Engineer: The binder covers a patch of helices and an adjoining loop on the HepT-like domain-containing protein from Halarsenatibacter silvermanii.

The target is: MQEKIEILRAEIKEDLESIKEIKSEFDDFIDHIDWENPKDNEQVIIGYKLHNFYNACENIFKNIARFFENVAENNEWHKKLLKRMKMEIEGVRPAVISHELYLILDDFRAFRHVFRHLYDGKLDWQKQKIVVDKFDRAANMMIEELEEFCDKLKEMA

The starting 67-residue minibinder is: SRAEREARRALDEIERDIDEQEEFDEAVIVRFFRRLGKITDALKKIGNKELEERYDRIFDKLMEKIQ

Folding the sequences together gives this model.
Amino acid sequence: MQEKIEILRAEIKEDLESIKEIKSEFDDFIDHIDWENPKDNEQVIIGYKLHNFYNACENIFKNIARFFENVAENNEWHKKLLKRMKMEIEGVRPAVISHELYLILDDFRAFRHVFRHLYDGKLDWQKQKIVVDKFDRAANMMIEELEEFCDKLKEMA
Amino acid sequence: SRAEREARRALDEIERDIDEQEEFDEAVIVRFFRRLGKITDALKKIGNKELEERYDRIFDKLMEKIQ
């Protein structure tokens, strides 16, 4: 039990370093363009970086869910993964993220779906910009709340 | 159908090109996503589930390679 919890905490902390890197690279890219009016190529680059950010967050959530849950990973499990992360599961684990972060990350989840399935050059910049405007807050809250979750896990051991 | 054959060929070509790509600079990355975008538009019109699942696997492969 204690050893497995320490392994999970170490994995989360390593994955959070990936999120910090993604944030740094995204911030650098945004600083070097006219992000209020990005060129078509720049919109594609922003899109895959936002997609990559949510993938990194989702990977952490999958690892947490797999650690605490003993159910088959079917389509329903995957669809409700993010929503489960804001919920305390009594007798099992505390909430992983706040409701506020859940709402923000849900916008990134929706954008990831849009980016995967849109025709080239058809990204709606105004919709993408809404997600871009939330990115700094989303990344910072993700890091802070996952570090807090790791502290809570240590107290449970 | 003709549309399915053309889509299958496009998926074959882009997967091969992604597999063979050694370095992913921004220009290369953008070109791959634009090619995928054209393919997904064709796939939506076709409605073939097998081809859509293959597209998703190729998309995920690209994302893993550019990280």
């Amino acid at each position: 039990m204690q050893e497995k919890i320490e392994i999970l905490r170490a994995e989360i902390k390593e994955d959070l370093e990936s999120i910090k890197e993604i944030k740094s690279e995204f911030d650098d890219f945004i600083d070097h363009i006219d992000w209020e009016n990005p060129k078509d190529n720049e919109q594609v680059i922003i899109g895959y970086k936002l997609h990559n950010f949510y993938n990194a967050c989702e990977n952490i959530f999958k690892n947490i869910a797999r650690f605490f849950e003993n159910v088959a990973e079917n389509n329903e499990w995957h669809k409700k993964l993010l929503k489960r992360m804001k919920m305390e599961i009594e007798g099992v684990r505390p909430a992983v993220i706040s409701h506020e972060l859940y709402l923000i990350l849900d916008d990134f989840r929706a954008f990831r779906h849009v980016f995967r399935h849109l025709y080239d050059g058809k990204l709606d910049w105004q919709k993408q910009k809404i997600v871009v405007d939330k990115f700094d807050r989303a990344a910072n809250m993700m890091i802070e709340e996952l570090e807090e979750f790791c502290d809570k896990l240590k107290e449970m051991a | 159908s003709r549309a399915e054959r053309e889509a299958r060929r496009a998926l074959d070509e882009i997967e091969r090109d992604i597999d063979e790509q050694e370095e992913f600079d921004e220009a290369v990355i953008v070109r791959f996503f634009r090619r995928l975008g054209k393919i997904t538009d064709a796939l939506k019109k076709i409605g073939n589930k097998e081809l859509e699942e293959r597209y998703d696997r190729i998309f995920d492969k690209l994302m893993e390679k550019i990280q």

How do they meet?

Analyst: All structures and binding effects here are computed, and only experiments could confirm them. In binder helix 2, E26, I29, V30 and F33 cover a largely hydrophobic target surface of V44, I45, Y48 and F115. In helix 3, Y55, D56, F59 and D60 gather around target R116.

Engineer: What does E26K/I66V do?

Analyst: Predicted binding is much weaker. Binder E26 rests on target I45 and I66 on target Y48, but the variant has no reliable placement. Either the charge reversal or the shorter hydrophobic side chain could be responsible.

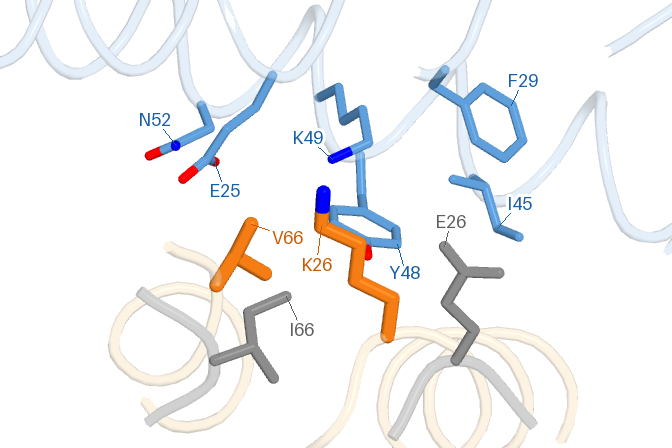
E26K/I66V overlaid on the earlier pose near target I45 and Y48, with old side chains gray, new ones orange and target residues blue. Only one of the repeated predictions is pictured each time, with dashes for its possible hydrogen bonds; only those that persist from model to model count as bonds in the text.

Engineer: And R34Y/D56Y/D60E?

Analyst: Computed binding goes far down, leaving no trustworthy pose. Binder R34 originally hydrogen-bonds to target N41, while D56 and D60 form salt bridges with target R116. Tyrosine cannot replace the charge at 56, which may contribute.

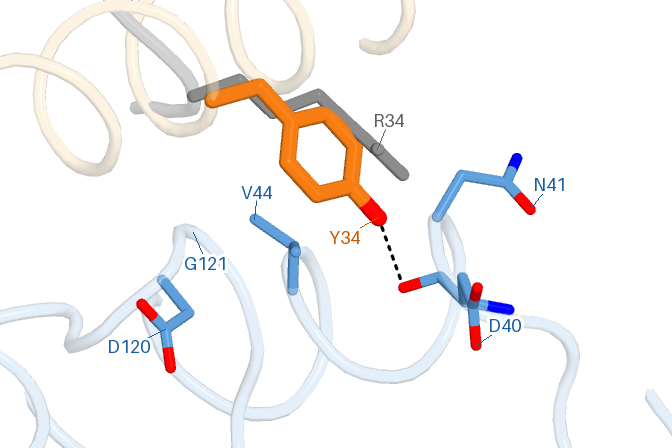
R34Y near target D40, N41 and V44.

Engineer: How about E26I/V30L/G37A/D41S?

Analyst: It is predicted to diminish binding greatly. Binder V30 nestles against target N41, V44 and I45, and G37 skims the target loop. Larger residues might crowd either spot, though the new arrangement is uncertain.

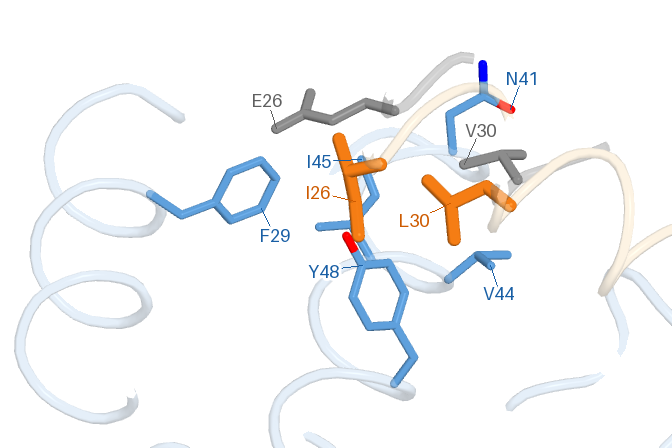
V30L/E26I overlaid on the earlier pose near target N41, V44 and I45.

Engineer: What about E26D/G37V/D60I/I66K?

Analyst: Predicted binding is far weaker, with no dependable pose. D60I removes an acid paired with target R116, and I66K puts a charge where isoleucine meets target Y48, but no mutation is tested alone.

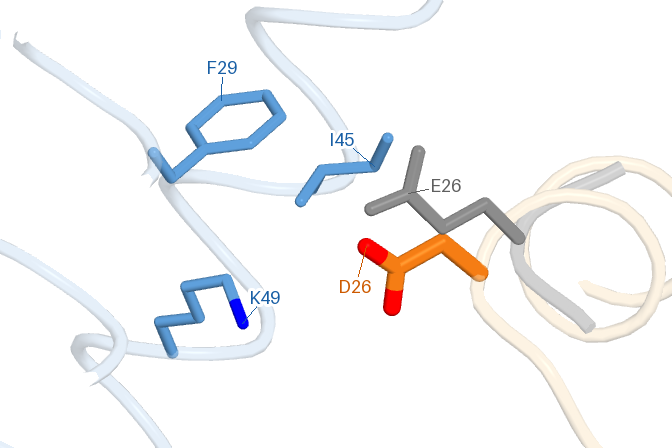
E26D near target F29, I45 and K49.

Engineer: And R34K/D41S/F59Y?

Analyst: Predicted binding is stronger. Binder K34 keeps the hydrogen bond to target N41 and adds a salt bridge to D40. Binder position 41 trades packing on target Y119 for a hydrogen bond to the D120 backbone. Binder Y59 retains the ring's contacts with target H51, F115 and R116 and adds a hydrogen bond to H51, presumably through its hydroxyl.

Together these seem to outweigh a lost hydrogen bond between binder Q67 and target N52. This becomes the template, the design that further mutations build on.

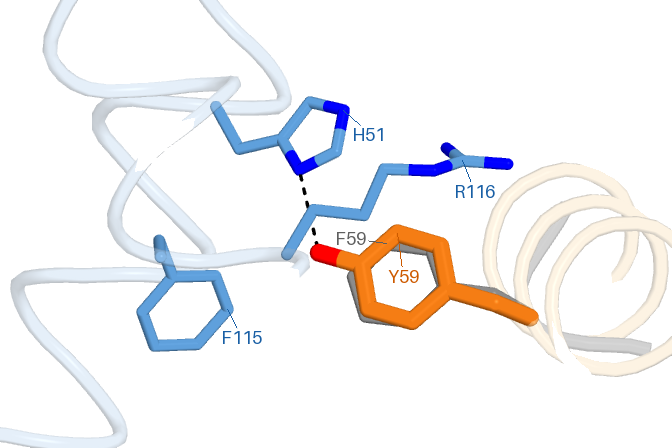
F59Y near target H51, F115 and R116.

Engineer: What happens with K34W/Y55F/Y59R/I66A?

Analyst: Computed binding drops steeply, and the binder cannot be placed reliably. It gives up the charge facing target D40, the hydroxyl that probably bonds to target R116's backbone, and bulk against target Y48. Arginine at 59 may also repel R116.

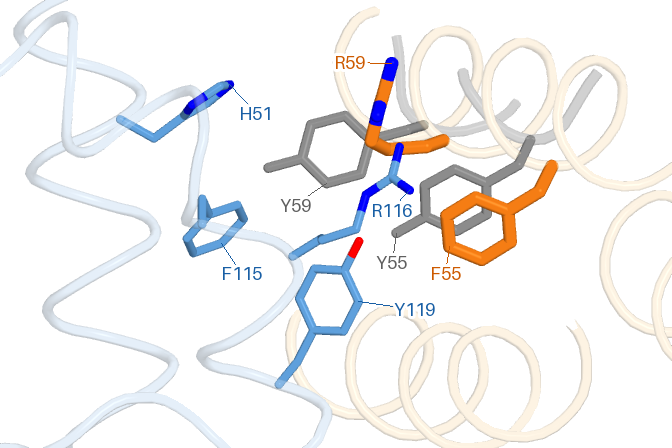
Y59R/Y55F near target H51, F115 and R116.

Engineer: And K34H/I66K?

Analyst: Predicted binding is weaker. Binder H34 still bonds to target N41 but lacks the D40 salt bridge, as expected of a mostly neutral side chain. Binder K66 loses hold of target Y48, and S41 its bond to target D120. New hydrogen bonds from binder G37 and T40 to the target backbone apparently fail to compensate.

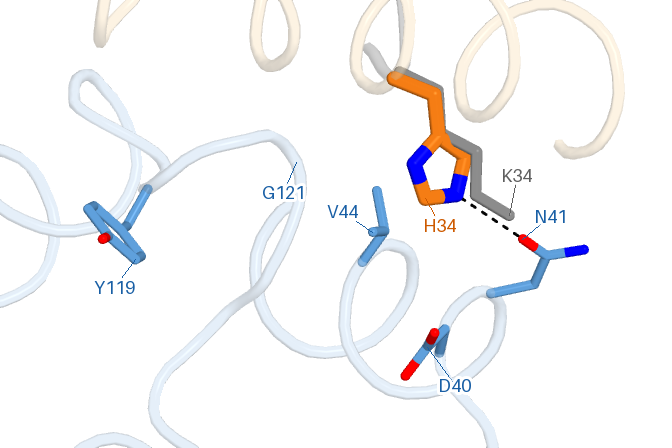
K34H near target D40 and N41.

Engineer: What does D56Y/Y59E do?

Analyst: The pair is predicted to diminish binding sharply, with no clear pose. It removes a salt bridge to target R116 and the ring lying against target H51 and F115. An acid at 59 seems a poor substitute.

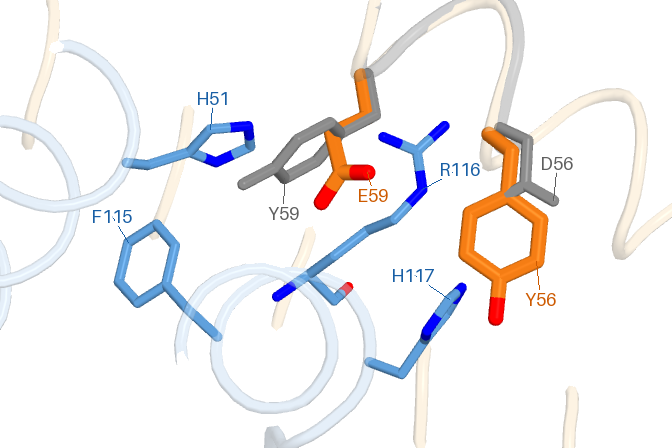
Y59E/D56Y overlaid on the earlier pose near target H51, F115 and R116.

Engineer: And S41E/D60E?

Analyst: Computed binding goes down. Binder E60 still pairs with target R116, and Q67 regains its bond to target N52, but E41 only grazes target D120. Losing serine's hydrogen bond there is a plausible cause.

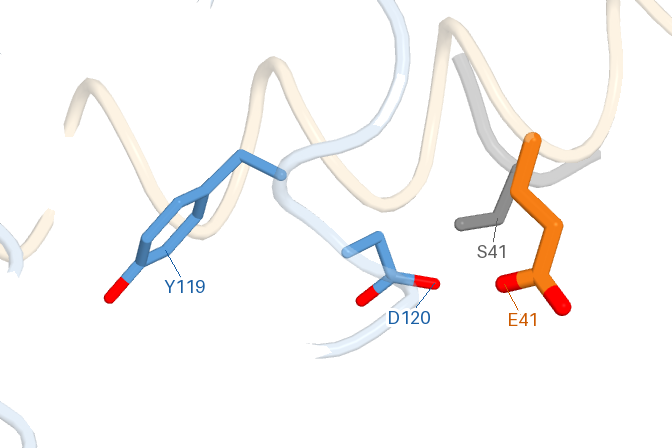
S41E near target Y119 and D120.

Engineer: How does E26L/F33I/Q67G fare?

Analyst: Predicted binding weakens. Binder L26 still touches target I45, and position 67 has little contact either way. Binder I33 keeps target V44 and F115 but misses Y48, suggesting that the broad phenyl ring spans this patch better. Binder Y59 and M63 also lose some packing.

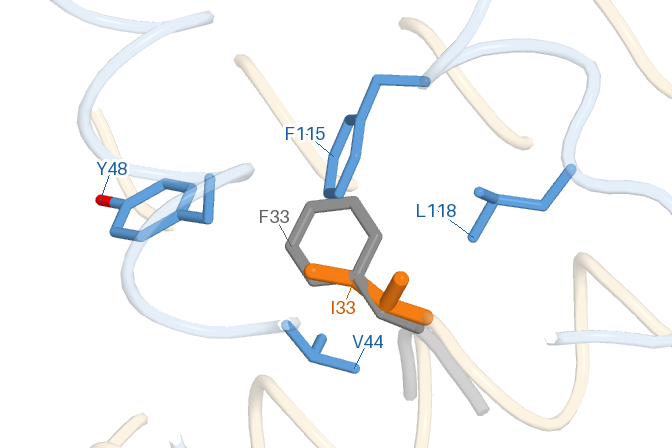
F33I near target V44, Y48 and F115.

Engineer: And E26L/F33M/Y59K?

Analyst: Computed binding falls a long way, and the pose is uncertain. Both binder rings that touch target F115 become flexible chains, probably sacrificing their flat packing surfaces.

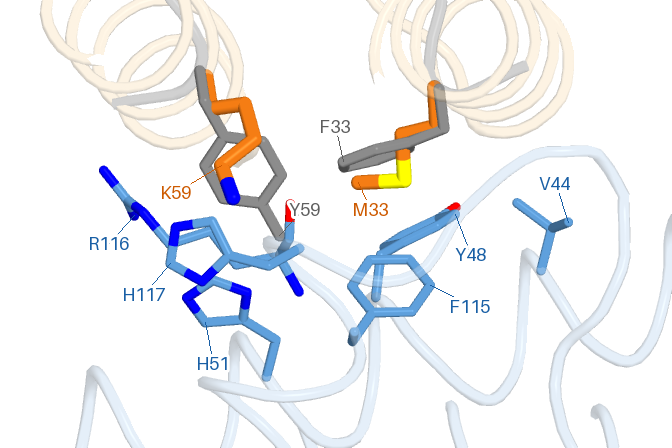
Y59K/F33M overlaid on the earlier pose near target Y48, H51 and F115.

Engineer: What about L36I/S41K/D60F?

Analyst: Predicted binding is much weaker. Binder K41 and F60 merely lean on target D120 and R116, replacing a hydrogen bond and a salt bridge, while position 36 makes no lasting contact. Binder V30 also slips off target V44, and Y59 off target F115. Added bulk apparently cannot stand in for the polar pairings.

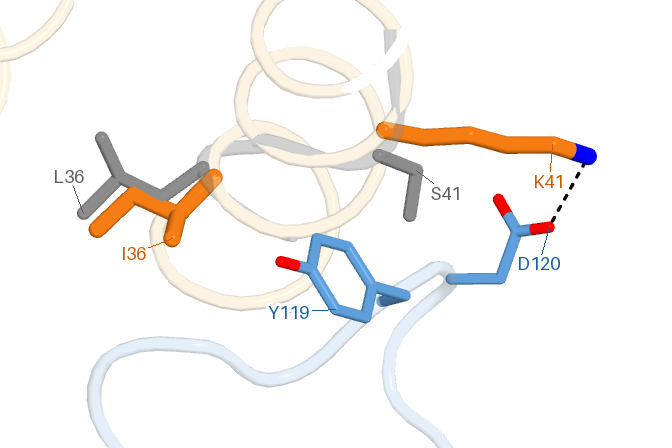
S41K/L36I with target Y119 and D120.

Engineer: And F33I/D56E/Y59R/D60N?

Analyst: This trial is predicted to diminish binding severely, leaving no credible pose. Two aromatic rings disappear, and the binder surface facing target R116 becomes less negative. Both could matter.

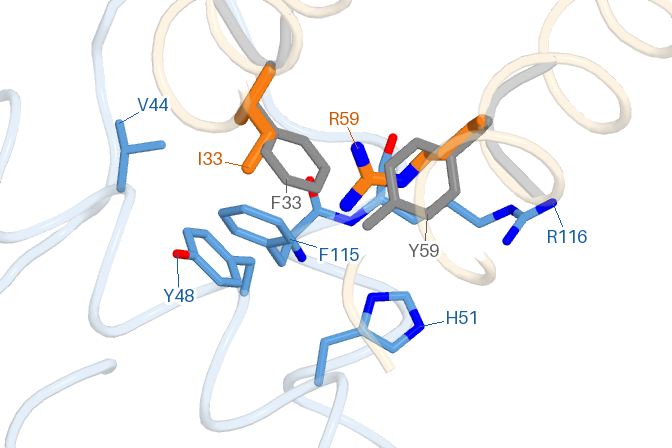
Y59R/F33I overlaid on the earlier pose near target Y48, F115 and R116.

Engineer: What comes of G37D/K38V/S41Y/D60K?

Analyst: Computed binding goes down heavily, with no reliable placement. Lysine at binder 60 could repel its former partner, target R116, while larger residues at 37 and 41 might crowd the target loop.

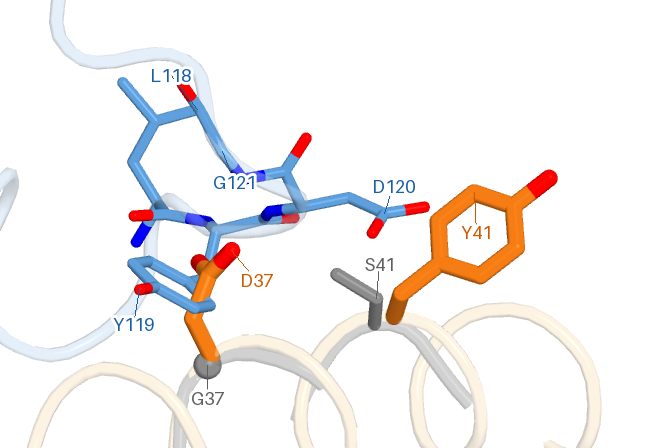
G37D/S41Y overlaid on the earlier pose near target Y119 and D120.

Engineer: And E26D/V30A/T40S/E64A?

Analyst: These are predicted to boost binding, and they join the template. Binder D26 and A30 keep their predecessors' contacts, S40 settles against target H117, which threonine only brushes, and position 64 stays out of steady contact. Binder M63 gains target Y48, and Q67 bonds to target N52 again. Smaller side chains may let the helices seat better.

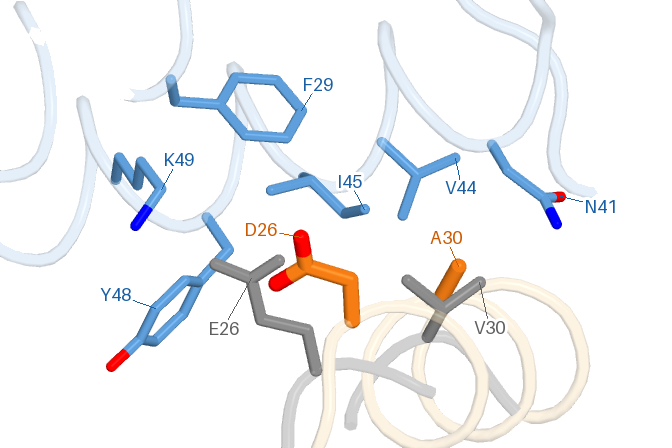
V30A/E26D near target N41, V44 and I45.

Engineer: What does V28A/K65R do?

Analyst: Computed binding goes up, so both are carried forward. Neither position consistently touches the target before or after, and binder A30 loses contact with target V44. The contacts do not explain this gain.

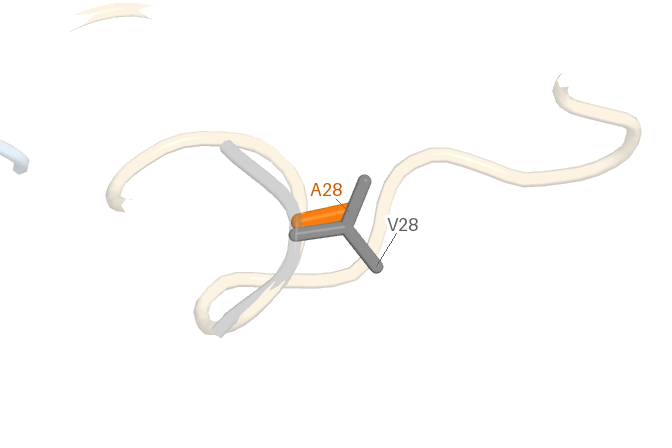
V28A, with no target residue close enough to draw.

Engineer: And F33Y/S41D/D60N?

Analyst: Predicted binding is far weaker, and the pose is unresolved. F33Y brings a hydroxyl to the hydrophobic patch, and D60N removes a charge facing target R116. Either seems a likelier cause than replacing binder S41, now resting on target Y119, since the starting design docks with D41.

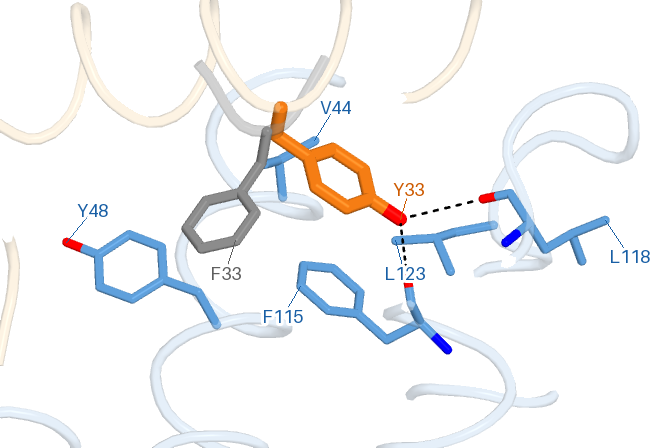
F33Y near target V44, Y48 and F115.

Engineer: Which design comes out best?

Analyst: The template carrying E26D/V28A/V30A/R34K/T40S/D41S/F59Y/E64A/K65R, with a confidently modelled interface and much stronger predicted binding than the start.

Its sequence is: SRAEREARRALDEIERDIDEQEEFDDAAIARFFKRLGKISSALKKIGNKELEERYDRIYDKLMARIQ

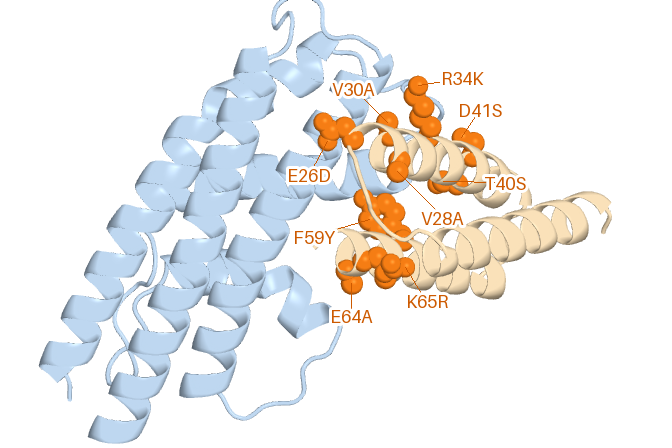
The final complex, with the target pale blue, the binder pale orange and side chains that differ from the start as orange spheres.

Engineer: So what does this target want from a binder?

Analyst: Every trial combines mutations, so single-position preferences are inferences. The predictions favor an aromatic core, with binder F33 across target V44, Y48 and F115, and binder Y59 against target H51, F115 and R116. Hydrophobic binder I29, M63 and I66 surround target Y48.

Around that core, they favor matched polar groups: binder D56 and D60 for target R116's charge, Y55 for its backbone, and K34 for target D40 and N41. Small residues suit binder positions 30, 37, 40 and 41. They disfavor a charge at 59 or 66, replacing phenylalanine at 33, removing either acid facing target R116, and adding bulk beside the target loop.